The target is the chaperone NapD from Gemmobacter, or possibly one domain of it. The site is a face of strands with an adjoining acidic loop, and the binder is a nanobody, numbered sequentially along its chain.

Target sequence: MTTELHIASLVVRIDPARMAEVLPRLNALPQIEVALHDPSGKLVLMMETTDEAAIAGTLTRIQLMDGVASAALVYHHNLEPDEAAQTEGNAR

Starting nanobody: QVQLQESGGGLVQAGGSLRLSCAASGNISLYIEMGWYRQAPGKERELVAGIFYRGTTKYADSVKGRFTISRDNAKNTVYLQMNSLKPEDTAVYYCAVKAISLEDLPEAHEYWGQGTQVTVSS

Here is the predicted structure of the unmutated complex.
Amino acid sequence: MTTELHIASLVVRIDPARMAEVLPRLNALPQIEVALHDPSGKLVLMMETTDEAAIAGTLTRIQLMDGVASAALVYHHNLEPDEAAQTEGNAR
Amino acid sequence: QVQLQESGGGLVQAGGSLRLSCAASGNISLYIEMGWYRQAPGKERELVAGIFYRGTTKYADSVKGRFTISRDNAKNTVYLQMNSLKPEDTAVYYCAVKAISLEDLPEAHEYWGQGTQVTVSS
Repeated sequence: MTTELHIASLVVRIDPARMAEVLPRLNALPQIEVALHDPSGKLVLMMETTDEAAIAGTLTRIQLMDGVASAALVYHHNLEPDEAAQTEGNAR
Repeated sequence: QVQLQESGGGLVQAGGSLRLSCAASGNISLYIEMGWYRQAPGKERELVAGIFYRGTTKYADSVKGRFTISRDNAKNTVYLQMNSLKPEDTAVYYCAVKAISLEDLPEAHEYWGQGTQVTVSS
């Protein structure tokens, strides 16, 4: 078990006709926020977790989601525990 | 392509305060991380403070308790409030961001400002 904070960005492509259906399902995933999207079906998701294995599991879960054409990990930063600070938003 | 506009540097007496700002513009982008680095003459560039998209911060030990980083995601702007300034804080301060643009998927790119001089006199 690592105590490090993992910050990841995922690029997701979806069927643009299904954006209204898929977008809320993506935002409902644990530790996920849809940070940017456009009408063509491109999305950038941000994920923060202390469990590195959760990145791979979440990526697979998104790849298998109905309406998702592709998903890939495009950014991963491992932040040491003594460098990280929690924000007010993390109090949830 | 992203451009960074820094402001807020200058000359201040020890014990004083300055606030640095850095506004990012250009292609519509997600700024995964925004931050400040500094380089004094004869020294290597060092991290001062960084802030990630969801608000997690990091600080160099030398500035903890004196400097506060914040960001405004709606304005794509990062701020560094520098309090209780010391002569040792004298350096060129660089804004840096890591960004993903929907036009340039899937790559994240790193962008740097030109730097702004902060001088703390006794």

All structures and binding outcomes here are computed, with no experiment behind them. Each mutant is compared with the parent, the best design so far. Mutated residues are always the binder's.

What happens with lysine in place of Ile32 (CDR1) and tryptophan in place of Thr56 (CDR2)?

Result: Computed binding falls steeply. The original residues touch the target's Met46 and Tyr75, and Leu5, respectively. The mutant cannot be placed reliably, so blaming buried charge or bulk is conjecture.

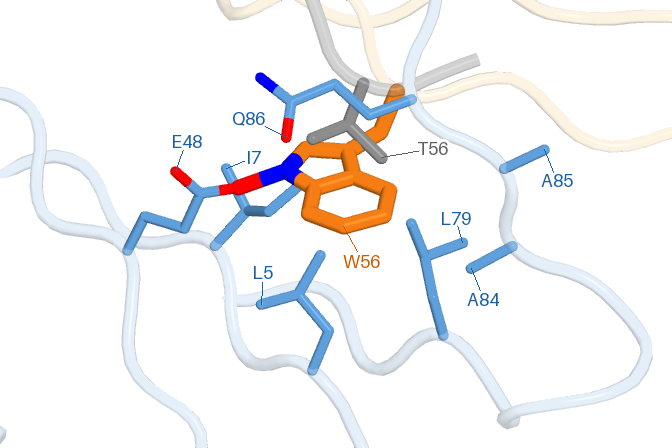
Tryptophan in place of Thr56 near target Leu5 and Glu48, with old side chain gray, new orange and target residues blue. The close-ups each come from a single predicted structure, whose polar contacts are dashed; the text counts only contacts that most of the models share.

How about valine in place of Leu30 (CDR1) and serine in place of Thr56?

Result: The pair is predicted to improve binding and becomes the parent. Valine keeps the target's Ala35, Val44 and Met46 and adds Leu36, which binder Ile28 now also reaches. Serine only grazes Leu5. Smaller side chains may let the loops settle closer.

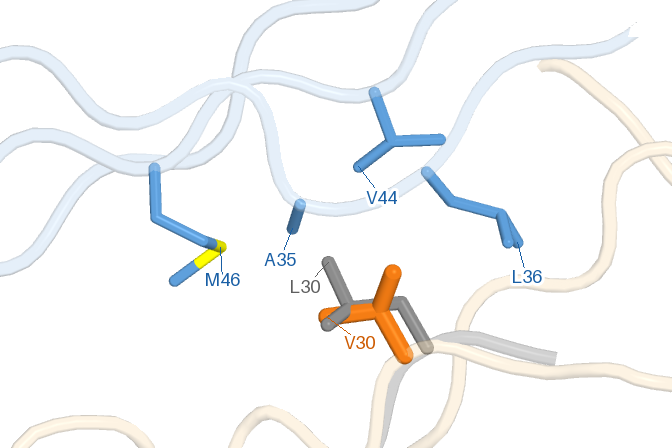
Valine in place of Leu30, with target Ala35, Leu36, Val44 and Met46.

What of isoleucine in place of Tyr53 and arginine in place of Lys58, both in CDR2?

Result: They are predicted to be tolerated, without gain. Isoleucine keeps the target's Met46 but loses Ala35 and the hydrogen bond to Glu33. Arginine adds target Glu83 to Leu79, perhaps compensating.

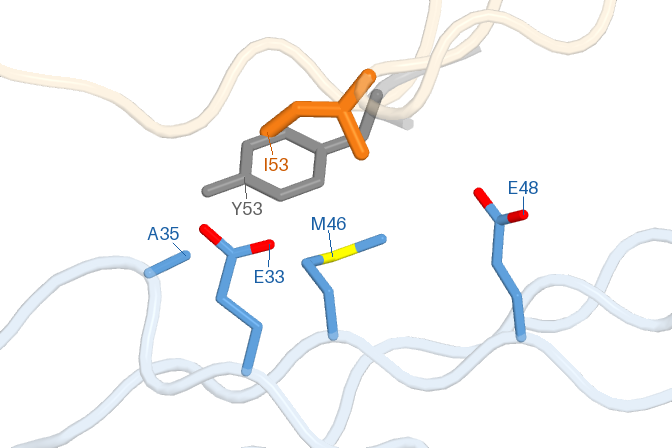
Isoleucine in place of Tyr53, with target Glu33, Ala35 and Met46.

And methionine in place of Ile32, with proline in place of Arg54 (CDR2)?

Result: Computed binding goes down. Methionine keeps isoleucine's partners, but proline cannot form arginine's salt bridge to target Glu33, a plausible cost, and the binder shifts.

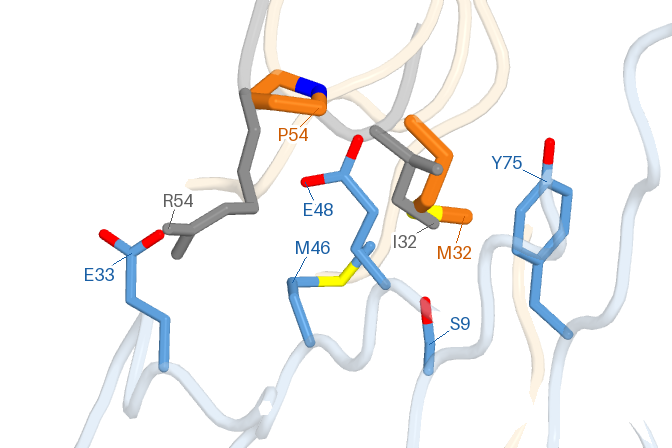
Methionine in place of Ile32 and proline in place of Arg54, with target Glu33, Met46 and Tyr75.

What follows from leucine in place of Lys58 and tryptophan in place of Ile100 (CDR3)?

Result: This is a far poorer predicted binder. Leucine still meets target Leu79. Tryptophan spreads beyond isoleucine's partner, Val44, to Ser9, Met46, Val74 and Tyr75, but the binder moves and CDR1 loses contacts, suggesting crowding.

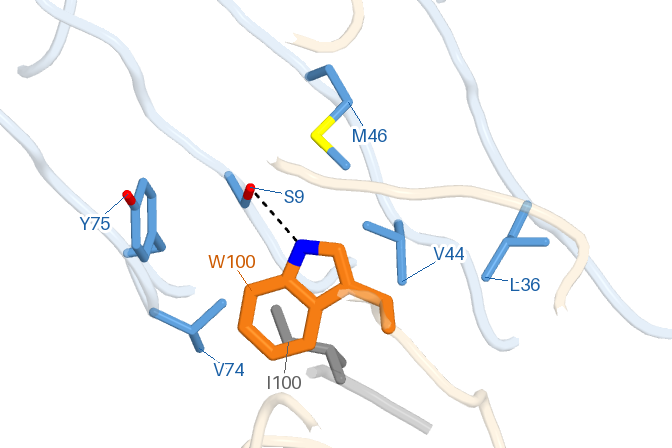
Tryptophan in place of Ile100, with target Ser9, Val44 and Met46.

What about histidine in place of Lys58 and arginine in place of Leu102 (CDR3)?

Result: The pair is predicted to be severely damaging. Histidine retains target Leu79. Leu102 lies against the target's Leu36, His37, Asp38 and Lys42, with a backbone hydrogen bond to Lys42; arginine keeps only Leu36, perhaps being too long and charged.

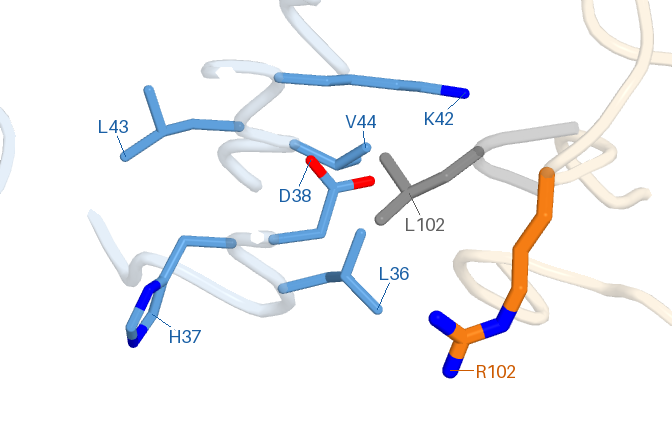
Arginine in place of Leu102, with target Leu36, His37, Asp38 and Lys42.

How does tryptophan in place of Glu33 (CDR1) fare with glutamate in place of Leu105 (CDR3)?

Result: Computed binding is essentially unchanged. Neither newcomer holds a lasting contact, so leucine's packing against target Val11 and Lys42 seems dispensable. The original glutamate only brushes target Tyr75.

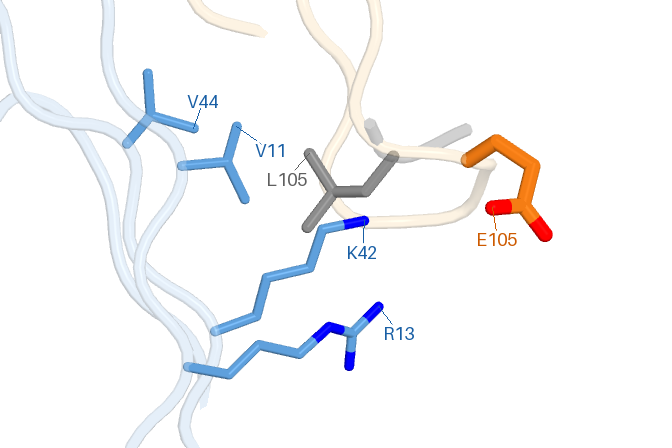
Glutamate in place of Leu105, with target Val11 and Lys42.

What comes of valine in place of Arg54 and phenylalanine in place of Ile100?

Result: They are predicted to impair binding greatly. Valine forfeits the salt bridge to target Glu33. Phenylalanine touches more than isoleucine, but binder Leu102 loses the target's His37 and Lys42, again suggesting crowding.

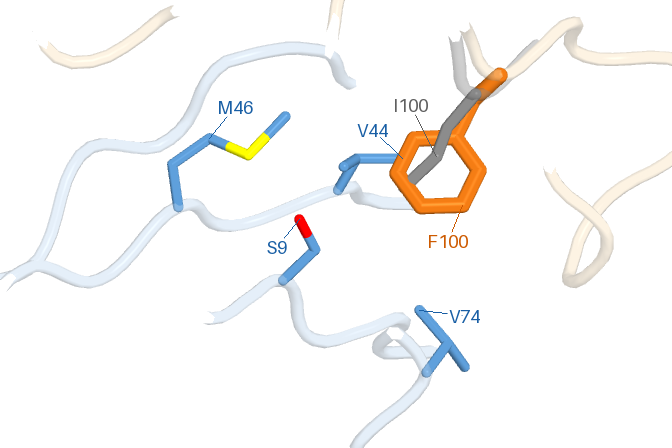
Phenylalanine in place of Ile100, with target Ser9, Val44, Met46 and Val74.

And lysine in place of Tyr53, with tyrosine in place of Ser56?

Result: Computed binding drops sharply. Lysine forms a salt bridge with target Glu33 but abandons Ala35 and Met46. Tyrosine makes many new contacts, including a hydrogen bond to target Glu48, yet its bulk may be what displaces the binder.

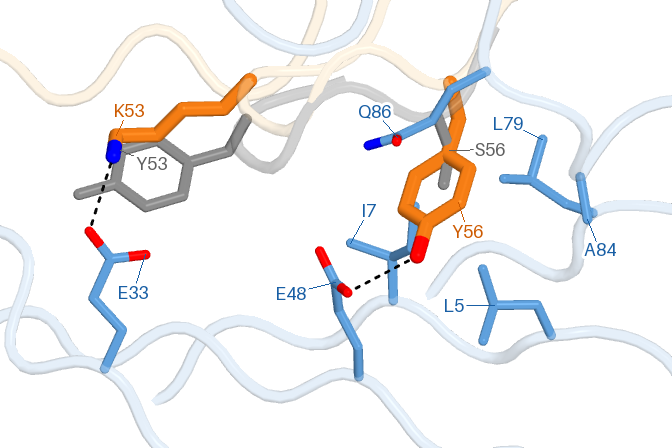
Tyrosine in place of Ser56 and lysine in place of Tyr53, with target Glu33 and Glu48.

What does tyrosine in place of both Val30 and Ile32 do?

Result: It is predicted to be very harmful. Position 32 keeps its partners, but position 30 loses target Val44, and binder Tyr53 loses its hydrogen bond to target Glu33. Two rings may overfill this hydrophobic patch.

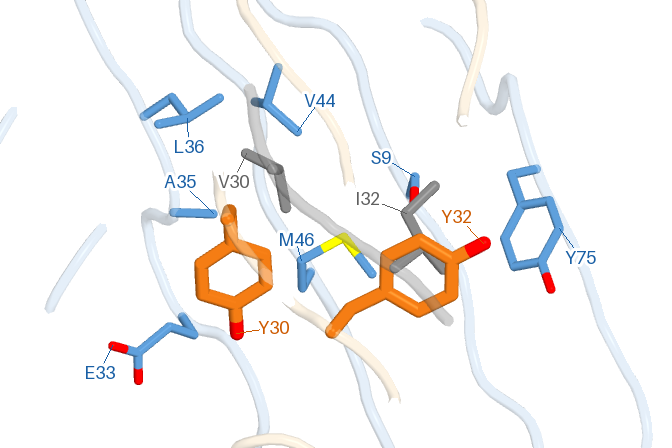
Tyrosine in place of Val30 and Ile32, with target Leu36, Val44, Met46 and Tyr75.

How about glutamine in place of Ile100 and arginine in place of Leu102?

Result: The mutant is a poorer predicted binder. Glutamine trades packing on target Val44 for a hydrogen bond to Ser9, while arginine loses His37 and Lys42. The polar replacements apparently cannot repay the lost packing.

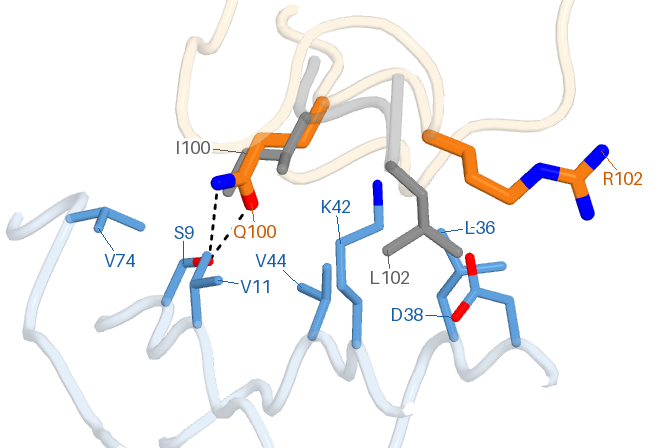
Arginine in place of Leu102 and glutamine in place of Ile100, with target Ser9, Lys42 and Val44.

What of phenylalanine in place of Ile28 (CDR1) and serine in place of Phe52 (CDR2)?

Result: The pair is predicted to be harmless, though no better. Position 28 slips from target Leu36. Serine gives up the target's His77 and Leu79 but hydrogen-bonds to Glu48, while binder Glu33 gains hydrogen bonds to Tyr75 and His77, perhaps balancing the losses.

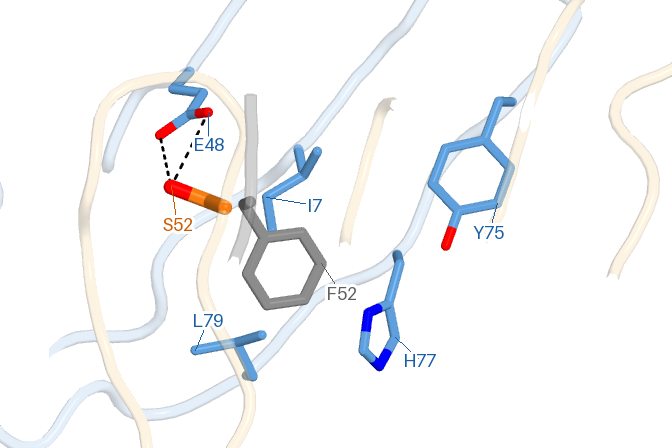
Serine in place of Phe52, with target Ile7, Glu48 and His77.

And phenylalanine in place of Tyr53, with threonine in place of Leu102?

Result: Computed binding holds level. Phenylalanine preserves the ring's packing without the hydrogen bond to target Glu33. Threonine keeps the backbone bond to target Lys42 and hydrogen-bonds to Asp38, so a compact polar residue seems acceptable here.

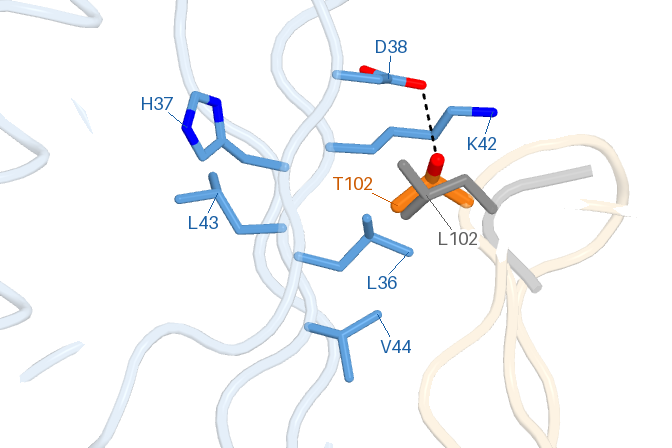
Threonine in place of Leu102, with target Leu36, Asp38 and Lys42.

What happens with methionine in place of Phe52 and phenylalanine in place of Tyr53?

Result: The combination is predicted to impair binding. Since Phe53 appears in a tolerated mutant, suspicion falls on methionine, which loses target His77 without serine's bond to Glu48.

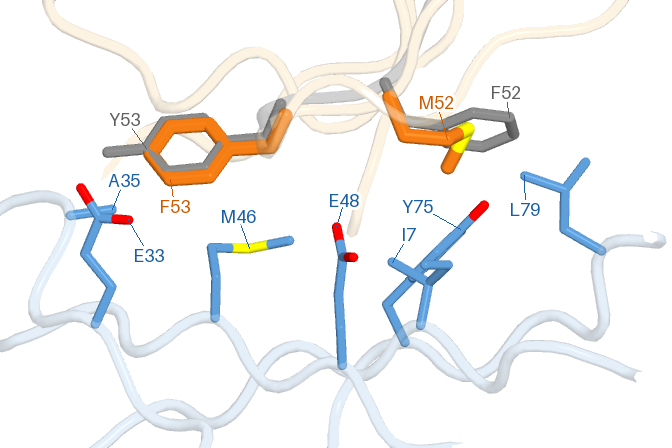
Phenylalanine in place of Tyr53 and methionine in place of Phe52, with target Ile7, Glu33 and Leu79.

What about tryptophan in place of Ile28 and methionine in place of Leu105?

Result: They are predicted to be neutral. Tryptophan exchanges target Leu36 for His37, Asp38 and Pro39, and methionine finds no stable partner. Both positions look permissive.

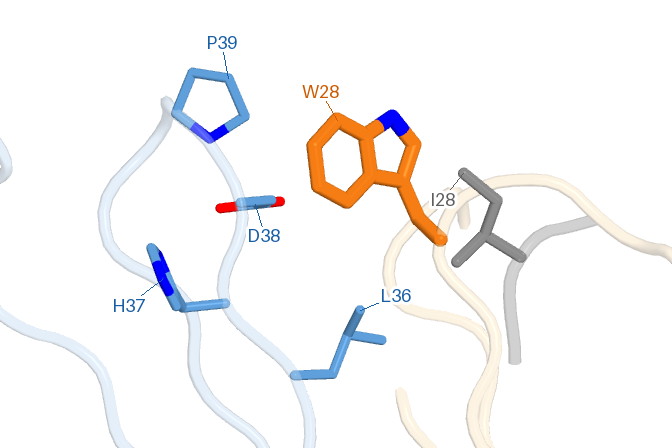
Tryptophan in place of Ile28, with target Leu36, His37, Asp38 and Pro39.

How does threonine in place of Phe52 fare with methionine in place of Leu105?

Result: Computed binding goes up, and this becomes the parent. Threonine keeps target Ile7 and hydrogen-bonds to Glu48; the binder shifts, and its own Glu33 bonds to target Tyr75 and His77. Methionine again lacks a partner, making threonine the likelier contributor. Serine forms the same bonds in a mutant showing no gain, so they cannot be the whole explanation.

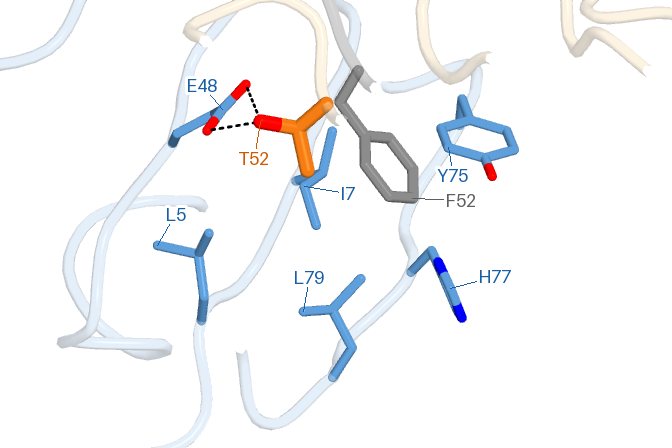
Threonine in place of Phe52, with target Ile7, Glu48, Tyr75 and His77.

What follows from phenylalanine in place of Tyr53 and asparagine in place of Lys58?

Result: Both together are predicted to be tolerated, with no advantage. The ring's packing survives, while hydrogen bonds to target Glu33 and the Glu80 backbone disappear and so appear expendable.

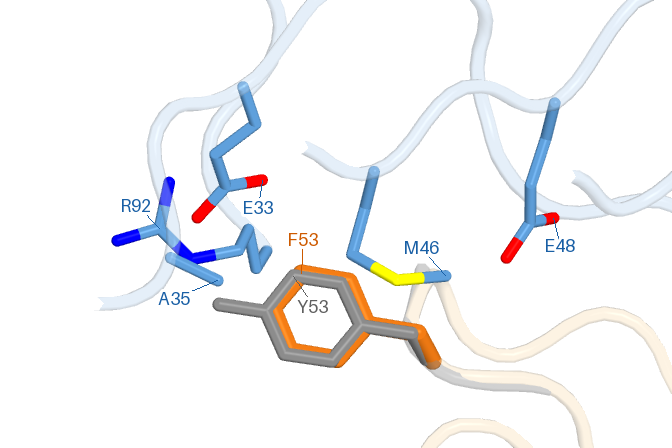
Phenylalanine in place of Tyr53, with target Glu33, Ala35, Met46 and Glu48.

And threonine in place of Gly55 (CDR2), with leucine in place of Ser56?

Result: The pair is predicted to be damaging. Threonine makes no lasting contact where glycine skims the target's loop. Leucine reaches target Leu5 but loses Ala84 and serine's bond to the Ala85 backbone, while binder Thr57 loses its backbone bond to Glu83. This turn probably needs small residues.

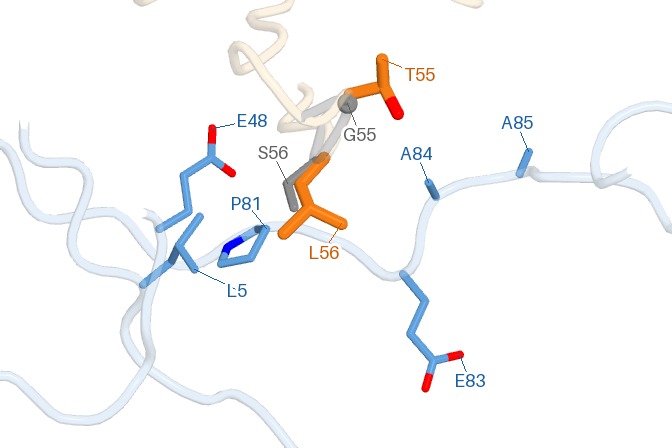
Leucine in place of Ser56 and threonine in place of Gly55, with target Leu5, Glu83 and Ala85.

The best design carries Val30, Thr52, Ser56 and Met105. It is a far better predicted binder than the start, with a confidently modelled interface.

Final nanobody: QVQLQESGGGLVQAGGSLRLSCAASGNISVYIEMGWYRQAPGKERELVAGITYRGSTKYADSVKGRFTISRDNAKNTVYLQMNSLKPEDTAVYYCAVKAISLEDMPEAHEYWGQGTQVTVSS

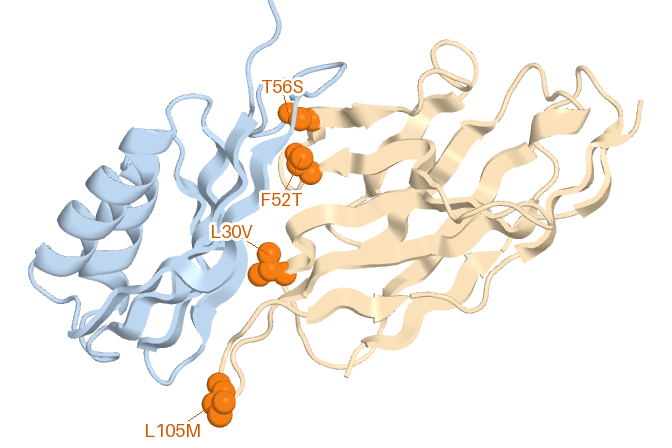
The final complex, target pale blue and binder pale orange, with changed side chains as orange spheres.

What does this target want? Remembering that mutations come in pairs, the predictions favor compact hydrophobic residues at binder positions 30, 32 and 100, against the target's Val44, Met46 and Tyr75, and leucine or threonine at 102, beside Lys42. In CDR2 they favor threonine at 52 near target Glu48, a residue at 53 that packs on Met46, arginine at 54 for target Glu33, and small residues at 55 and 56 along the acidic loop. Binder positions 28 and 105 allow variety. The predictions argue against large rings at 30, 32, 56 and 100, arginine at 102, and extra contacts bought by disturbing neighbouring ones.